Interviewer: The target is a DUF5017 domain-containing protein from Flavobacteriales: MKIKFLKTIFLLALGSSMVTSCVGDDDYVIPTVFTYAFNEGFETAPTGSGANEVAIALDGWVNFNATSTRLWHARSFSNNIYAEFSSFFSATGSNDEAWLITPAIDLTTTTGEALSFVTKTRFANGNPLTVFIATDYDGTTAGIATATWMPLSFVSPSANDVFVSSGAIDISSINSDNVRIAFKYTGSRAGVTTTLQLDNVKISKN

The starting antibody Fv, numbered sequentially along each chain, is: VH: EVQLLESGGGLVQPGGSLRLSCAASGFTVYDYWMAWVRQAPGKGLEWVSLLFPKTGTTYYADSVKGRFTISRDNSKNTLFLQMNRLRVEDTAVYFCVRTEVSVDTDETLWGRGTLVTVSS VL: DIQMTQSPSTLSASVGDRVTMTCRASQTESSWLAWYQQKPGKAPKLLIYQDTKLQSGIPSRFSGSGSGTEFTLTISSLQPDDVATYYCQQYDQAMTFGLGTKVEIK

Folding the sequences together gives this model.
Amino acid sequence: MKIKFLKTIFLLALGSSMVTSCVGDDDYVIPTVFTYAFNEGFETAPTGSGANEVAIALDGWVNFNATSTRLWHARSFSNNIYAEFSSFFSATGSNDEAWLITPAIDLTTTTGEALSFVTKTRFANGNPLTVFIATDYDGTTAGIATATWMPLSFVSPSANDVFVSSGAIDISSINSDNVRIAFKYTGSRAGVTTTLQLDNVKISKN
Amino acid sequence: EVQLLESGGGLVQPGGSLRLSCAASGFTVYDYWMAWVRQAPGKGLEWVSLLFPKTGTTYYADSVKGRFTISRDNSKNTLFLQMNRLRVEDTAVYFCVRTEVSVDTDETLWGRGTLVTVSS
Amino acid sequence: DIQMTQSPSTLSASVGDRVTMTCRASQTESSWLAWYQQKPGKAPKLLIYQDTKLQSGIPSRFSGSGSGTEFTLTISSLQPDDVATYYCQQYDQAMTFGLGTKVEIK
């Protein structure tokens, strides 16, 4: 696919004044302006309530717990939907290794890529989140154990109850059509039970 | 027998301090979420503080933050609530609570409560 | 923070009546809901946990249900022993209580 064109998306004000800006300039096309190679805000994920968890099942995403049965699930607060996991709600004696993995992302046609996301903690008693990038993941749950997951450094919340930016994570050296970002929650009912919320997973591009 | 026995309540002037104790038997306080919940006379229940199993991480309601301290002594299997700079609105029955709730069980256990009266 | 709104504040009914009371959470944030019964001078007694599960030893005339942000406690046939104040409580590691529904017999 050729990412091309440069367009500012206008709300159509169907007055004659809108579109006629730069006479004499022959660019335009600006592609549909698209500041992101990947952008997931979880806004279409169905949410649960109370004890009912609705697992994230967005197209192309992998959601898997390697040591138990609970999955990353969508919740809502203040008209915002986000992904969540917390071992506080897990069965007695259980351990959690919950993986949330993006669809395959093609970064072969873009440059200057940076990953960002936001996280929020509640009732933190440890740091359960590790974030990885891979290019050899096959999209299967069995493939999680065999892929080469490279850990990424990111900014974590220092206080509960506020979404904090990860910072911009330079991934521009990765040239693959099968880029995967993985969010791994490691916790247990008797150990780390921090409630972790994840939102606005984005890969920016030039 | 699994029990929680609170003590240390009484009458105190505003600005004073009290320390509540909760002796546990039949289980190990270290392994459970422990809480203090209070009830002012004629009013509803209000969560005060939480102590996590093992790590001992603590959380407080905004109304008591900075004034109250939850703690435990594992050698005595006892939970404490140190209450400083007491106010009239802290007048309540204080319950010690074990709040272990999972998908398979609910083992929530309440003590009988101890009355704290803050009055000039 | 999640707020719990209970209604009605007081409910009067006859023995044998089906009674319902509601608890409304302000948000759908992750939490489990419990229902407690409290009689004067006594500690609260757990009736329902995890939204709908009946605690061991509680009569089957008590039931809990919930959808979205609204949860309901039902007593299918009110008995004299059910005169009490009923609290909903959210487990979000902290214990957030509603203000209670007082149940009386006419």

Designer: All structures and binding effects here are computed predictions rather than measurements.

Interviewer: What happens with heavy-chain Tyr59Phe + Asp104Val and light-chain Asp51Thr + Asp92Trp?

Designer: The modelled interface deteriorates sharply, and no reliable binding position emerges. In the starting design, heavy-chain Tyr59 hydrogen-bonds to the target's Ala124 backbone and Asn160, light-chain Asp51 bonds to the target's Ala51 backbone, and light-chain Asp92 forms a salt bridge with Arg122. Stripping several polar anchors at once may be the cause. The starting design remains the running best.

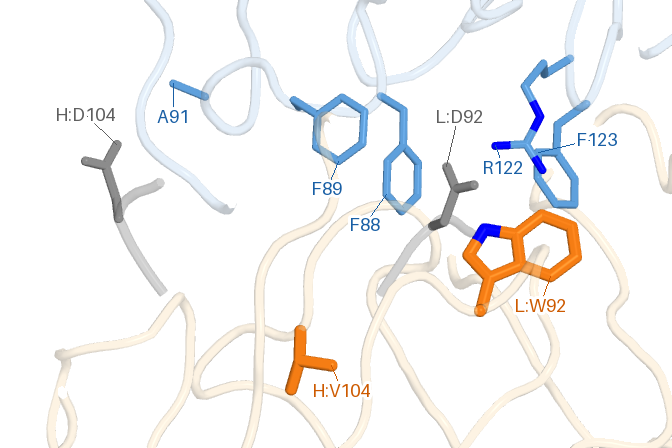
Light-chain Asp92Trp and heavy-chain Asp104Val, overlaid on the earlier pose near target Arg122 and Ala91, with old side chains gray, new ones orange and target residues blue. Throughout, dashed lines are the polar contacts of just the one model drawn; the discussion ignores those that don't recur across predictions.

Interviewer: How about light-chain Ser31Asn + Asp92Glu + Gln93Tyr + Ala94Tyr?

Designer: The predicted effect is neutral, so none is kept. Glu92 gives up the salt bridge to the target's Arg122 and lies against Phe89. Tyr93 loses glutamine's hydrogen bond to Thr195 but gains one to Arg122, which may compensate. Asn31 and Tyr94 only graze the target.

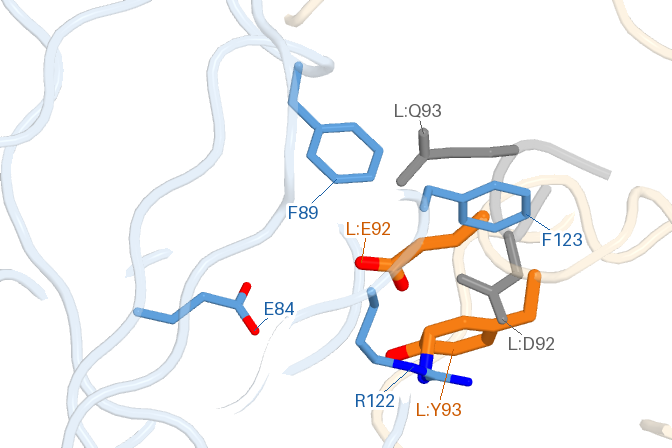
Light-chain Gln93Tyr and Asp92Glu near target Phe89, Arg122 and Phe123, with the old binder overlaid on the new pose.

Interviewer: And heavy-chain Ser102His alone?

Designer: By the model, binding is about as likely as before. This CDR-H3 serine skims the target's loop from Ser90 to Thr92. Histidine reaches Thr92 and hydrogen-bonds to it, but light-chain bonds to Ser76 and Thr195 disappear, perhaps cancelling the gain.

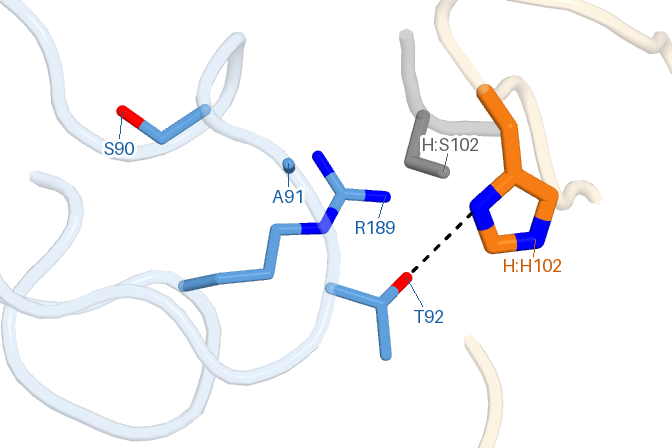
Heavy-chain Ser102His beside target Ser90, Ala91 and Thr92.

Interviewer: What about heavy-chain Ser102Thr?

Designer: The modelled interface is no better or worse. Threonine rests against the target's Ser90 and Ala91, while neighboring Val103 trades Ala91 for Arg70 and a backbone hydrogen bond with Phe89. The contacts rearrange without evident benefit, so serine stays.

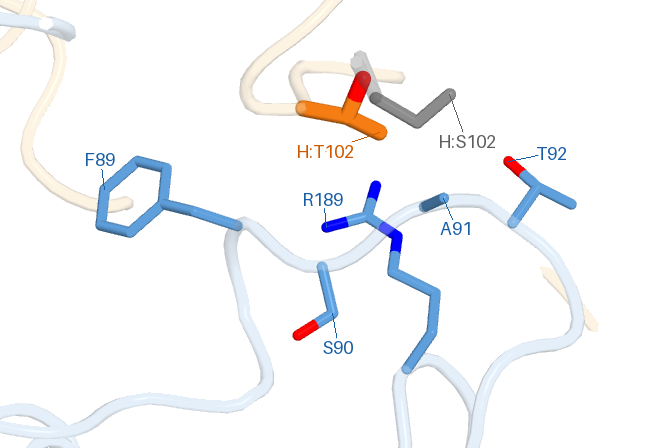
Heavy-chain Ser102Thr beside target Phe89, Ser90 and Ala91.

Interviewer: What does heavy-chain Trp33His do?

Designer: It makes a far better predicted binder, which becomes the running best. In CDR-H1, tryptophan lies against the target's Phe88, Arg189 and Thr193, whereas histidine keeps only Phe88. Heavy-chain Pro53 now reaches Ala190, and Val103 shifts toward Arg70 and the Phe89 backbone. The smaller ring may let the loops settle closer, though Val103 shifted similarly with Ser102Thr, so the contacts don't fully explain the gain.

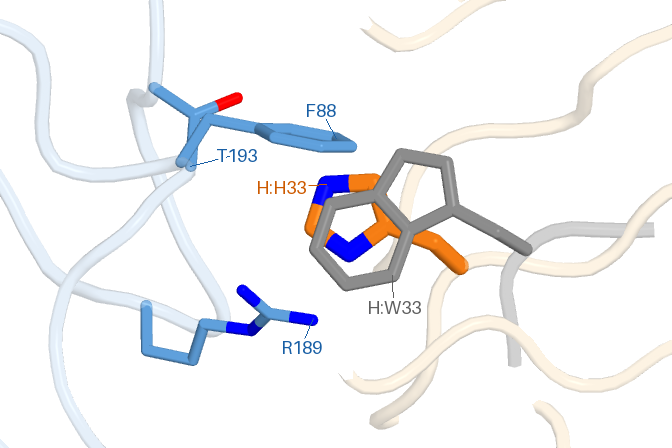
Heavy-chain Trp33His among target Phe88, Arg189 and Thr193.

Interviewer: With His33 in place, how does light-chain Gln93Ser fare?

Designer: The predicted effect is negligible, and glutamine stays. Serine in this CDR-L3 position still touches the target's Phe88 and Phe123 but loses the hydrogen bond to Thr195, while CDR-H3 gains contact with Ala91. The Thr195 bond appears dispensable.

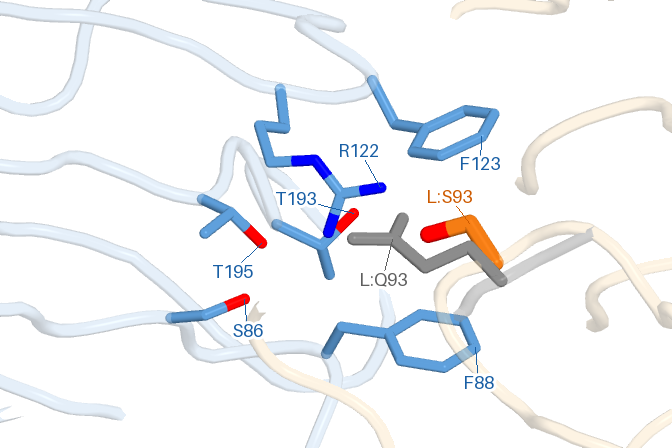
Light-chain Gln93Ser near target Phe88, Phe123 and Thr195.

Interviewer: Take heavy-chain His33Tyr with light-chain Ser31Arg + Trp32Leu + Tyr91Gly.

Designer: That candidate is less likely to bind, by the model, and is dropped. Tyr33 adds a hydrogen bond to the target's Thr193, and Arg31 forms salt bridges with Glu53 and Glu84. However, Arg31 also sits close to the positive Arg70 and Arg75, Gly91 largely loses tyrosine's contact with Phe88, and Leu32 no longer reaches Gly50. Repulsion and lost packing could outweigh the new bonds.

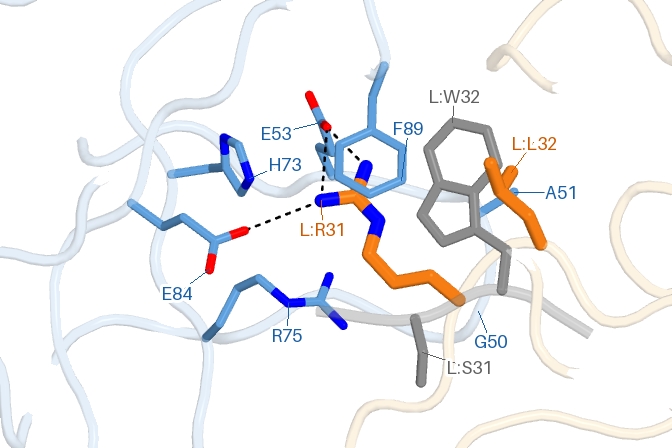
Light-chain Ser31Arg and Trp32Leu near target Ala51, Glu53, Arg75, Glu84 and Phe89.

Interviewer: And heavy-chain Thr99Glu + Glu100Asp + Val101Pro with light-chain Ser31Ile?

Designer: The modelled interface improves, making this the running best. Asp100 forms a salt bridge with the target's Arg189, where glutamate had bonded to Thr92. Glu99 adds a backbone hydrogen bond to Arg189, and Pro101 keeps valine's while nestling against Phe88 and Phe89. Light-chain Ile31 makes a backbone bond with Ala51, and heavy-chain His33 now bonds to Thr193. An acid for the arginine and a rigid ring for the phenylalanines plausibly help, but no mutation can be credited alone.

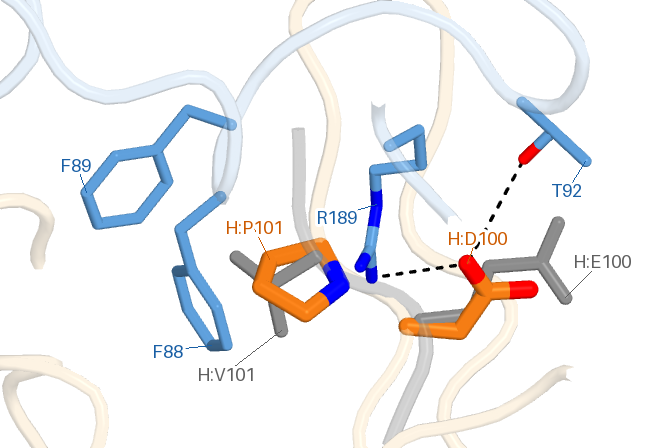
Heavy-chain Val101Pro and Glu100Asp near target Phe88, Phe89, Thr92 and Arg189.

Interviewer: From there, what about heavy-chain Asp104Glu?

Designer: It is an equally good predicted binder and isn't adopted. The longer side chain reaches the target's Ala91, which aspartate only brushes, but alanine offers no partner for its charge.

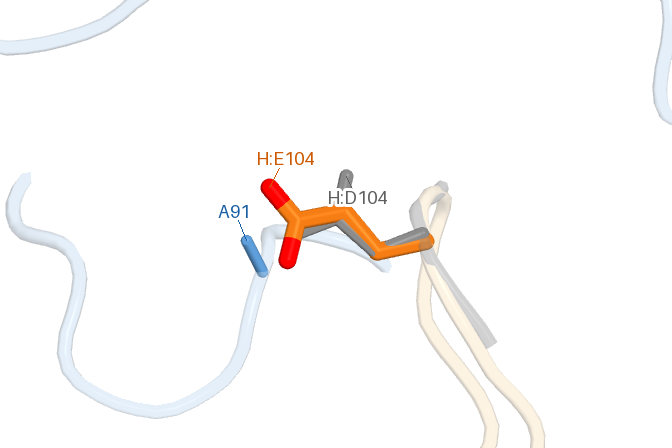
Heavy-chain Asp104Glu beside target Ala91.

Interviewer: How does heavy-chain Asp100Tyr + Ser102Gln + Val103Trp with light-chain Ser30Tyr compare?

Designer: The predicted effect is strongly negative, so the running best stands. Tyr100 swaps the salt bridge with the target's Arg189 for a hydrogen bond to Thr92. Trp103 spreads over Ala51, Glu53 and Arg70 but loses valine's backbone bond with Phe89. Gln102 and Tyr30 make only faint contact. The added bulk seems a poor substitute for the lost bonds.

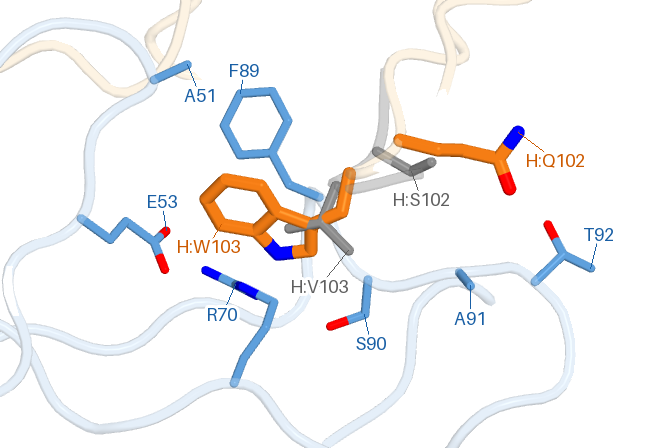
Heavy-chain Val103Trp and Ser102Gln near target Ala51, Glu53, Arg70 and Phe89.

Interviewer: Consider heavy-chain Thr57Ala + Glu99Tyr + Ser102Trp with light-chain Asp92Glu.

Designer: The model rates it much less likely to bind, and it is discarded. Ala57 mostly loses contact with the target's Asn125, and Tyr99 exchanges the backbone bond to Arg189 for contact with Phe88. Trp102 covers Ser90 and Ala91, while His33 parts from Thr193. Light-chain Glu92 keeps the Arg122 salt bridge, so suspicion falls on the heavy-chain mutations.

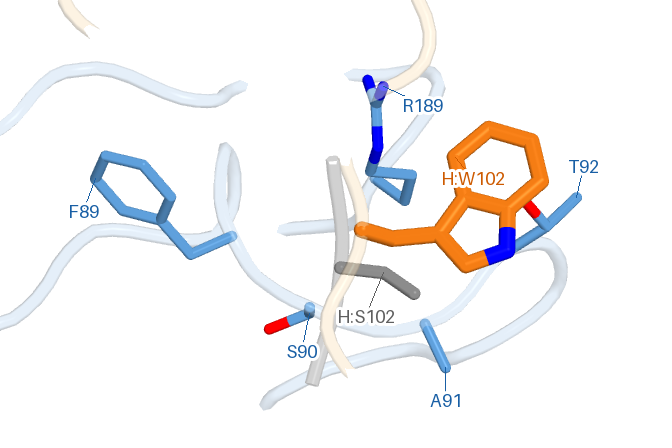
Heavy-chain Ser102Trp beside target Ser90, Ala91 and Thr92.

Interviewer: What about heavy-chain Pro53Tyr by itself?

Designer: This is a far poorer predicted binder, so proline stays. Tyrosine in this CDR-H2 position still touches the target's Ala190, but heavy-chain Lys54 loses that contact and His33 separates from Thr193. Proline's compact, rigid ring probably holds the loop in a shape that lets its neighbors reach the target.

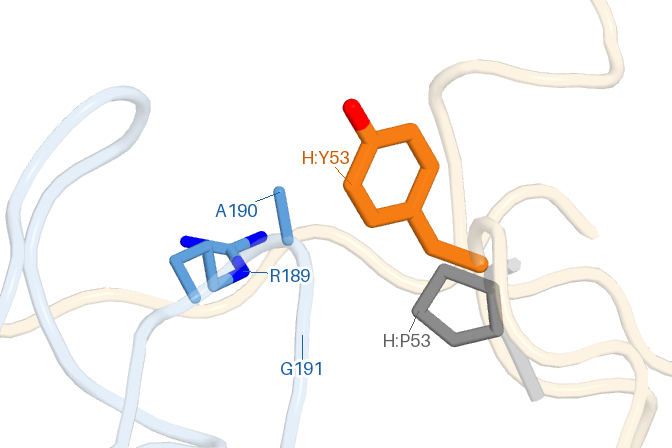
Heavy-chain Pro53Tyr near target Arg189, Ala190 and Gly191.

Interviewer: And heavy-chain Pro53Leu + Thr57Ser + Tyr59Arg with light-chain Asp92Pro?

Designer: The modelled interface deteriorates severely, and the candidate is rejected. Its placement is too uncertain to describe new contacts. The replaced residues had engaged the target's Ala190, Asn125, Phe123 and Arg122. As in the other candidate that couldn't be placed, heavy-chain Tyr59 and light-chain Asp92 change together, though losing Pro53 could also account for much of the damage.

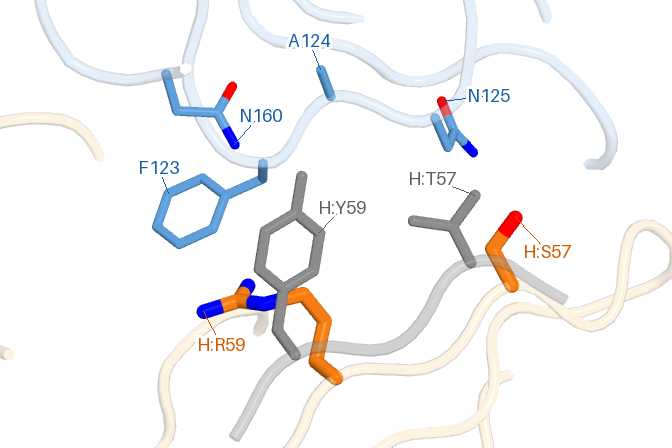
Heavy-chain Tyr59Arg and Thr57Ser near target Phe123, Ala124, Asn125 and Asn160.

Interviewer: What comes of heavy-chain Phe52Leu + Lys54Gly with light-chain Thr28Gly + Trp32Val?

Designer: The predicted effect is positive, and this becomes the running best. Leu52 keeps the target's Asn125 but releases Phe123, and Gly54 retains little contact with Ala190. Heavy-chain Leu50 and Asp31 take up those respective contacts, and the Pro53 backbone gains a hydrogen bond to Asn125. Light-chain Val32 touches Ala51 and Phe89 as tryptophan did, while Gly28 stays peripheral. Smaller side chains may allow a closer fit, though their separate contributions are unknown.

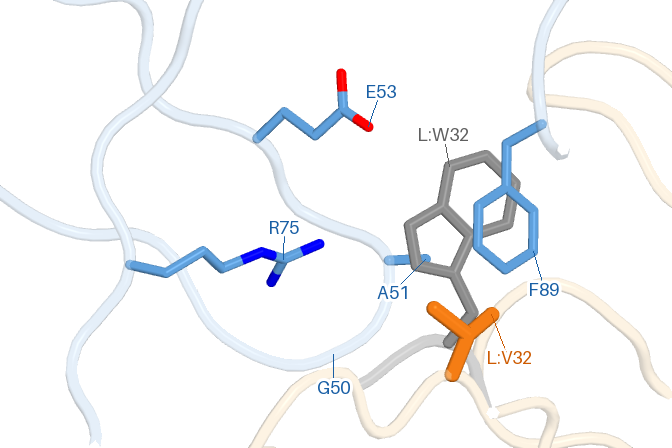
Light-chain Trp32Val near target Gly50, Ala51 and Phe89.

Interviewer: How about heavy-chain Pro53Asp + Gly54Lys + Val103Gly with light-chain Tyr91Leu?

Designer: Binding becomes far less likely, by the model, so none is carried forward. Asp53 gains a salt bridge with the target's Arg189, and Lys54 touches Ala190, but the backbone bond to Asn125 goes. Gly103 loses Arg70 and the Phe89 backbone bond, Leu91 withdraws from Phe88 and Phe89, and His33 leaves Thr193. A new charge pair apparently cannot offset those losses.

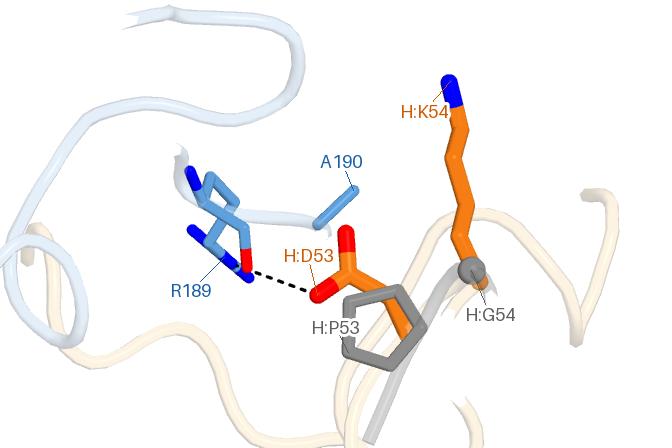
Heavy-chain Pro53Asp and Gly54Lys near target Arg189 and Ala190, with the old binder overlaid on the new pose.

Interviewer: And heavy-chain Gly54Asp + Thr57Pro with light-chain Glu29Ala + Ser30Gln?

Designer: It is a poorer predicted binder and isn't kept. In CDR-L1, Glu29 forms salt bridges with the target's Lys120 and Arg122 and a hydrogen bond to Gln197. Alanine retains only the contact with Phe77, which seems the likeliest cause, despite Gln30's new bond to Tyr82. Asp54 and Pro57 touch much the same residues as their predecessors.

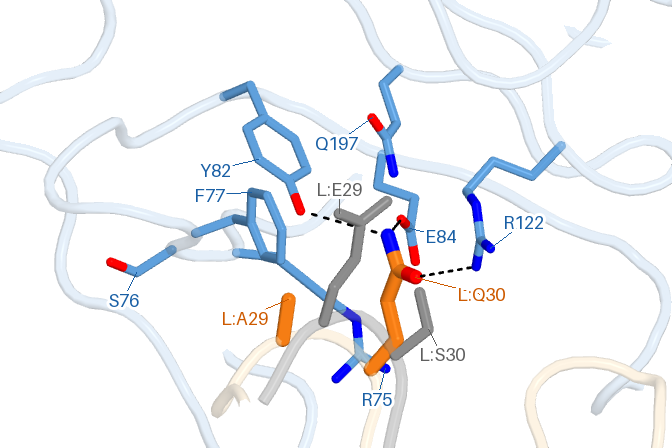
Light-chain Glu29Ala and Ser30Gln near target Phe77, Tyr82, Arg122 and Gln197.

Interviewer: Which design is best overall?

Designer: The one carrying heavy-chain Trp33His + Phe52Leu + Lys54Gly + Thr99Glu + Glu100Asp + Val101Pro and light-chain Thr28Gly + Ser31Ile + Trp32Val. It is a far better predicted binder than the start, with a confidently modelled interface: VH: EVQLLESGGGLVQPGGSLRLSCAASGFTVYDYHMAWVRQAPGKGLEWVSLLLPGTGTTYYADSVKGRFTISRDNSKNTLFLQMNRLRVEDTAVYFCVREDPSVDTDETLWGRGTLVTVSS VL: DIQMTQSPSTLSASVGDRVTMTCRASQGESIVLAWYQQKPGKAPKLLIYQDTKLQSGIPSRFSGSGSGTEFTLTISSLQPDDVATYYCQQYDQAMTFGLGTKVEIK

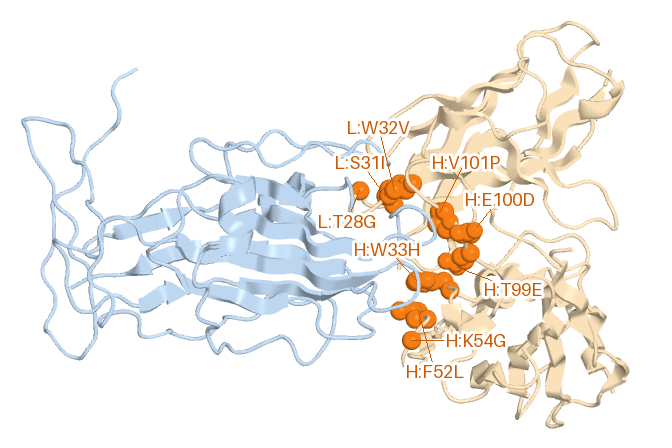
The whole final complex, with the target pale blue, the binder pale orange and side chains that differ from the start as orange spheres.

Interviewer: What does this target want from a binder?

Designer: The predictions favor acids facing its basic residues: heavy-chain Asp100 at Arg189, light-chain Glu29 at Lys120 and Arg122, and light-chain Asp92 at Arg122. They favor rings against the target's Phe88 and Phe89, supplied by heavy-chain His33 and Pro101 and light-chain Tyr91. Heavy-chain Tyr59 suits the patch at Phe123, Ala124 and Asn160, offering both a ring and a hydroxyl.

Compact side chains fare well at heavy-chain 52, 53 and 103 and light-chain 32. The clearest evidence, from single mutations, is for histidine over tryptophan at heavy-chain 33 and proline over tyrosine at 53; most other preferences are inferred from groups. Heavy-chain 102 and 104 and light-chain 93 tolerate modest changes without predicted gain.

The predictions argue against replacing heavy-chain Pro53, stripping several polar anchors, crowding CDR-H3 with large aromatics, or placing a positive charge near the target's Arg70 and Arg75. They favor a close fit that preserves backbone hydrogen bonds over simply adding contacts.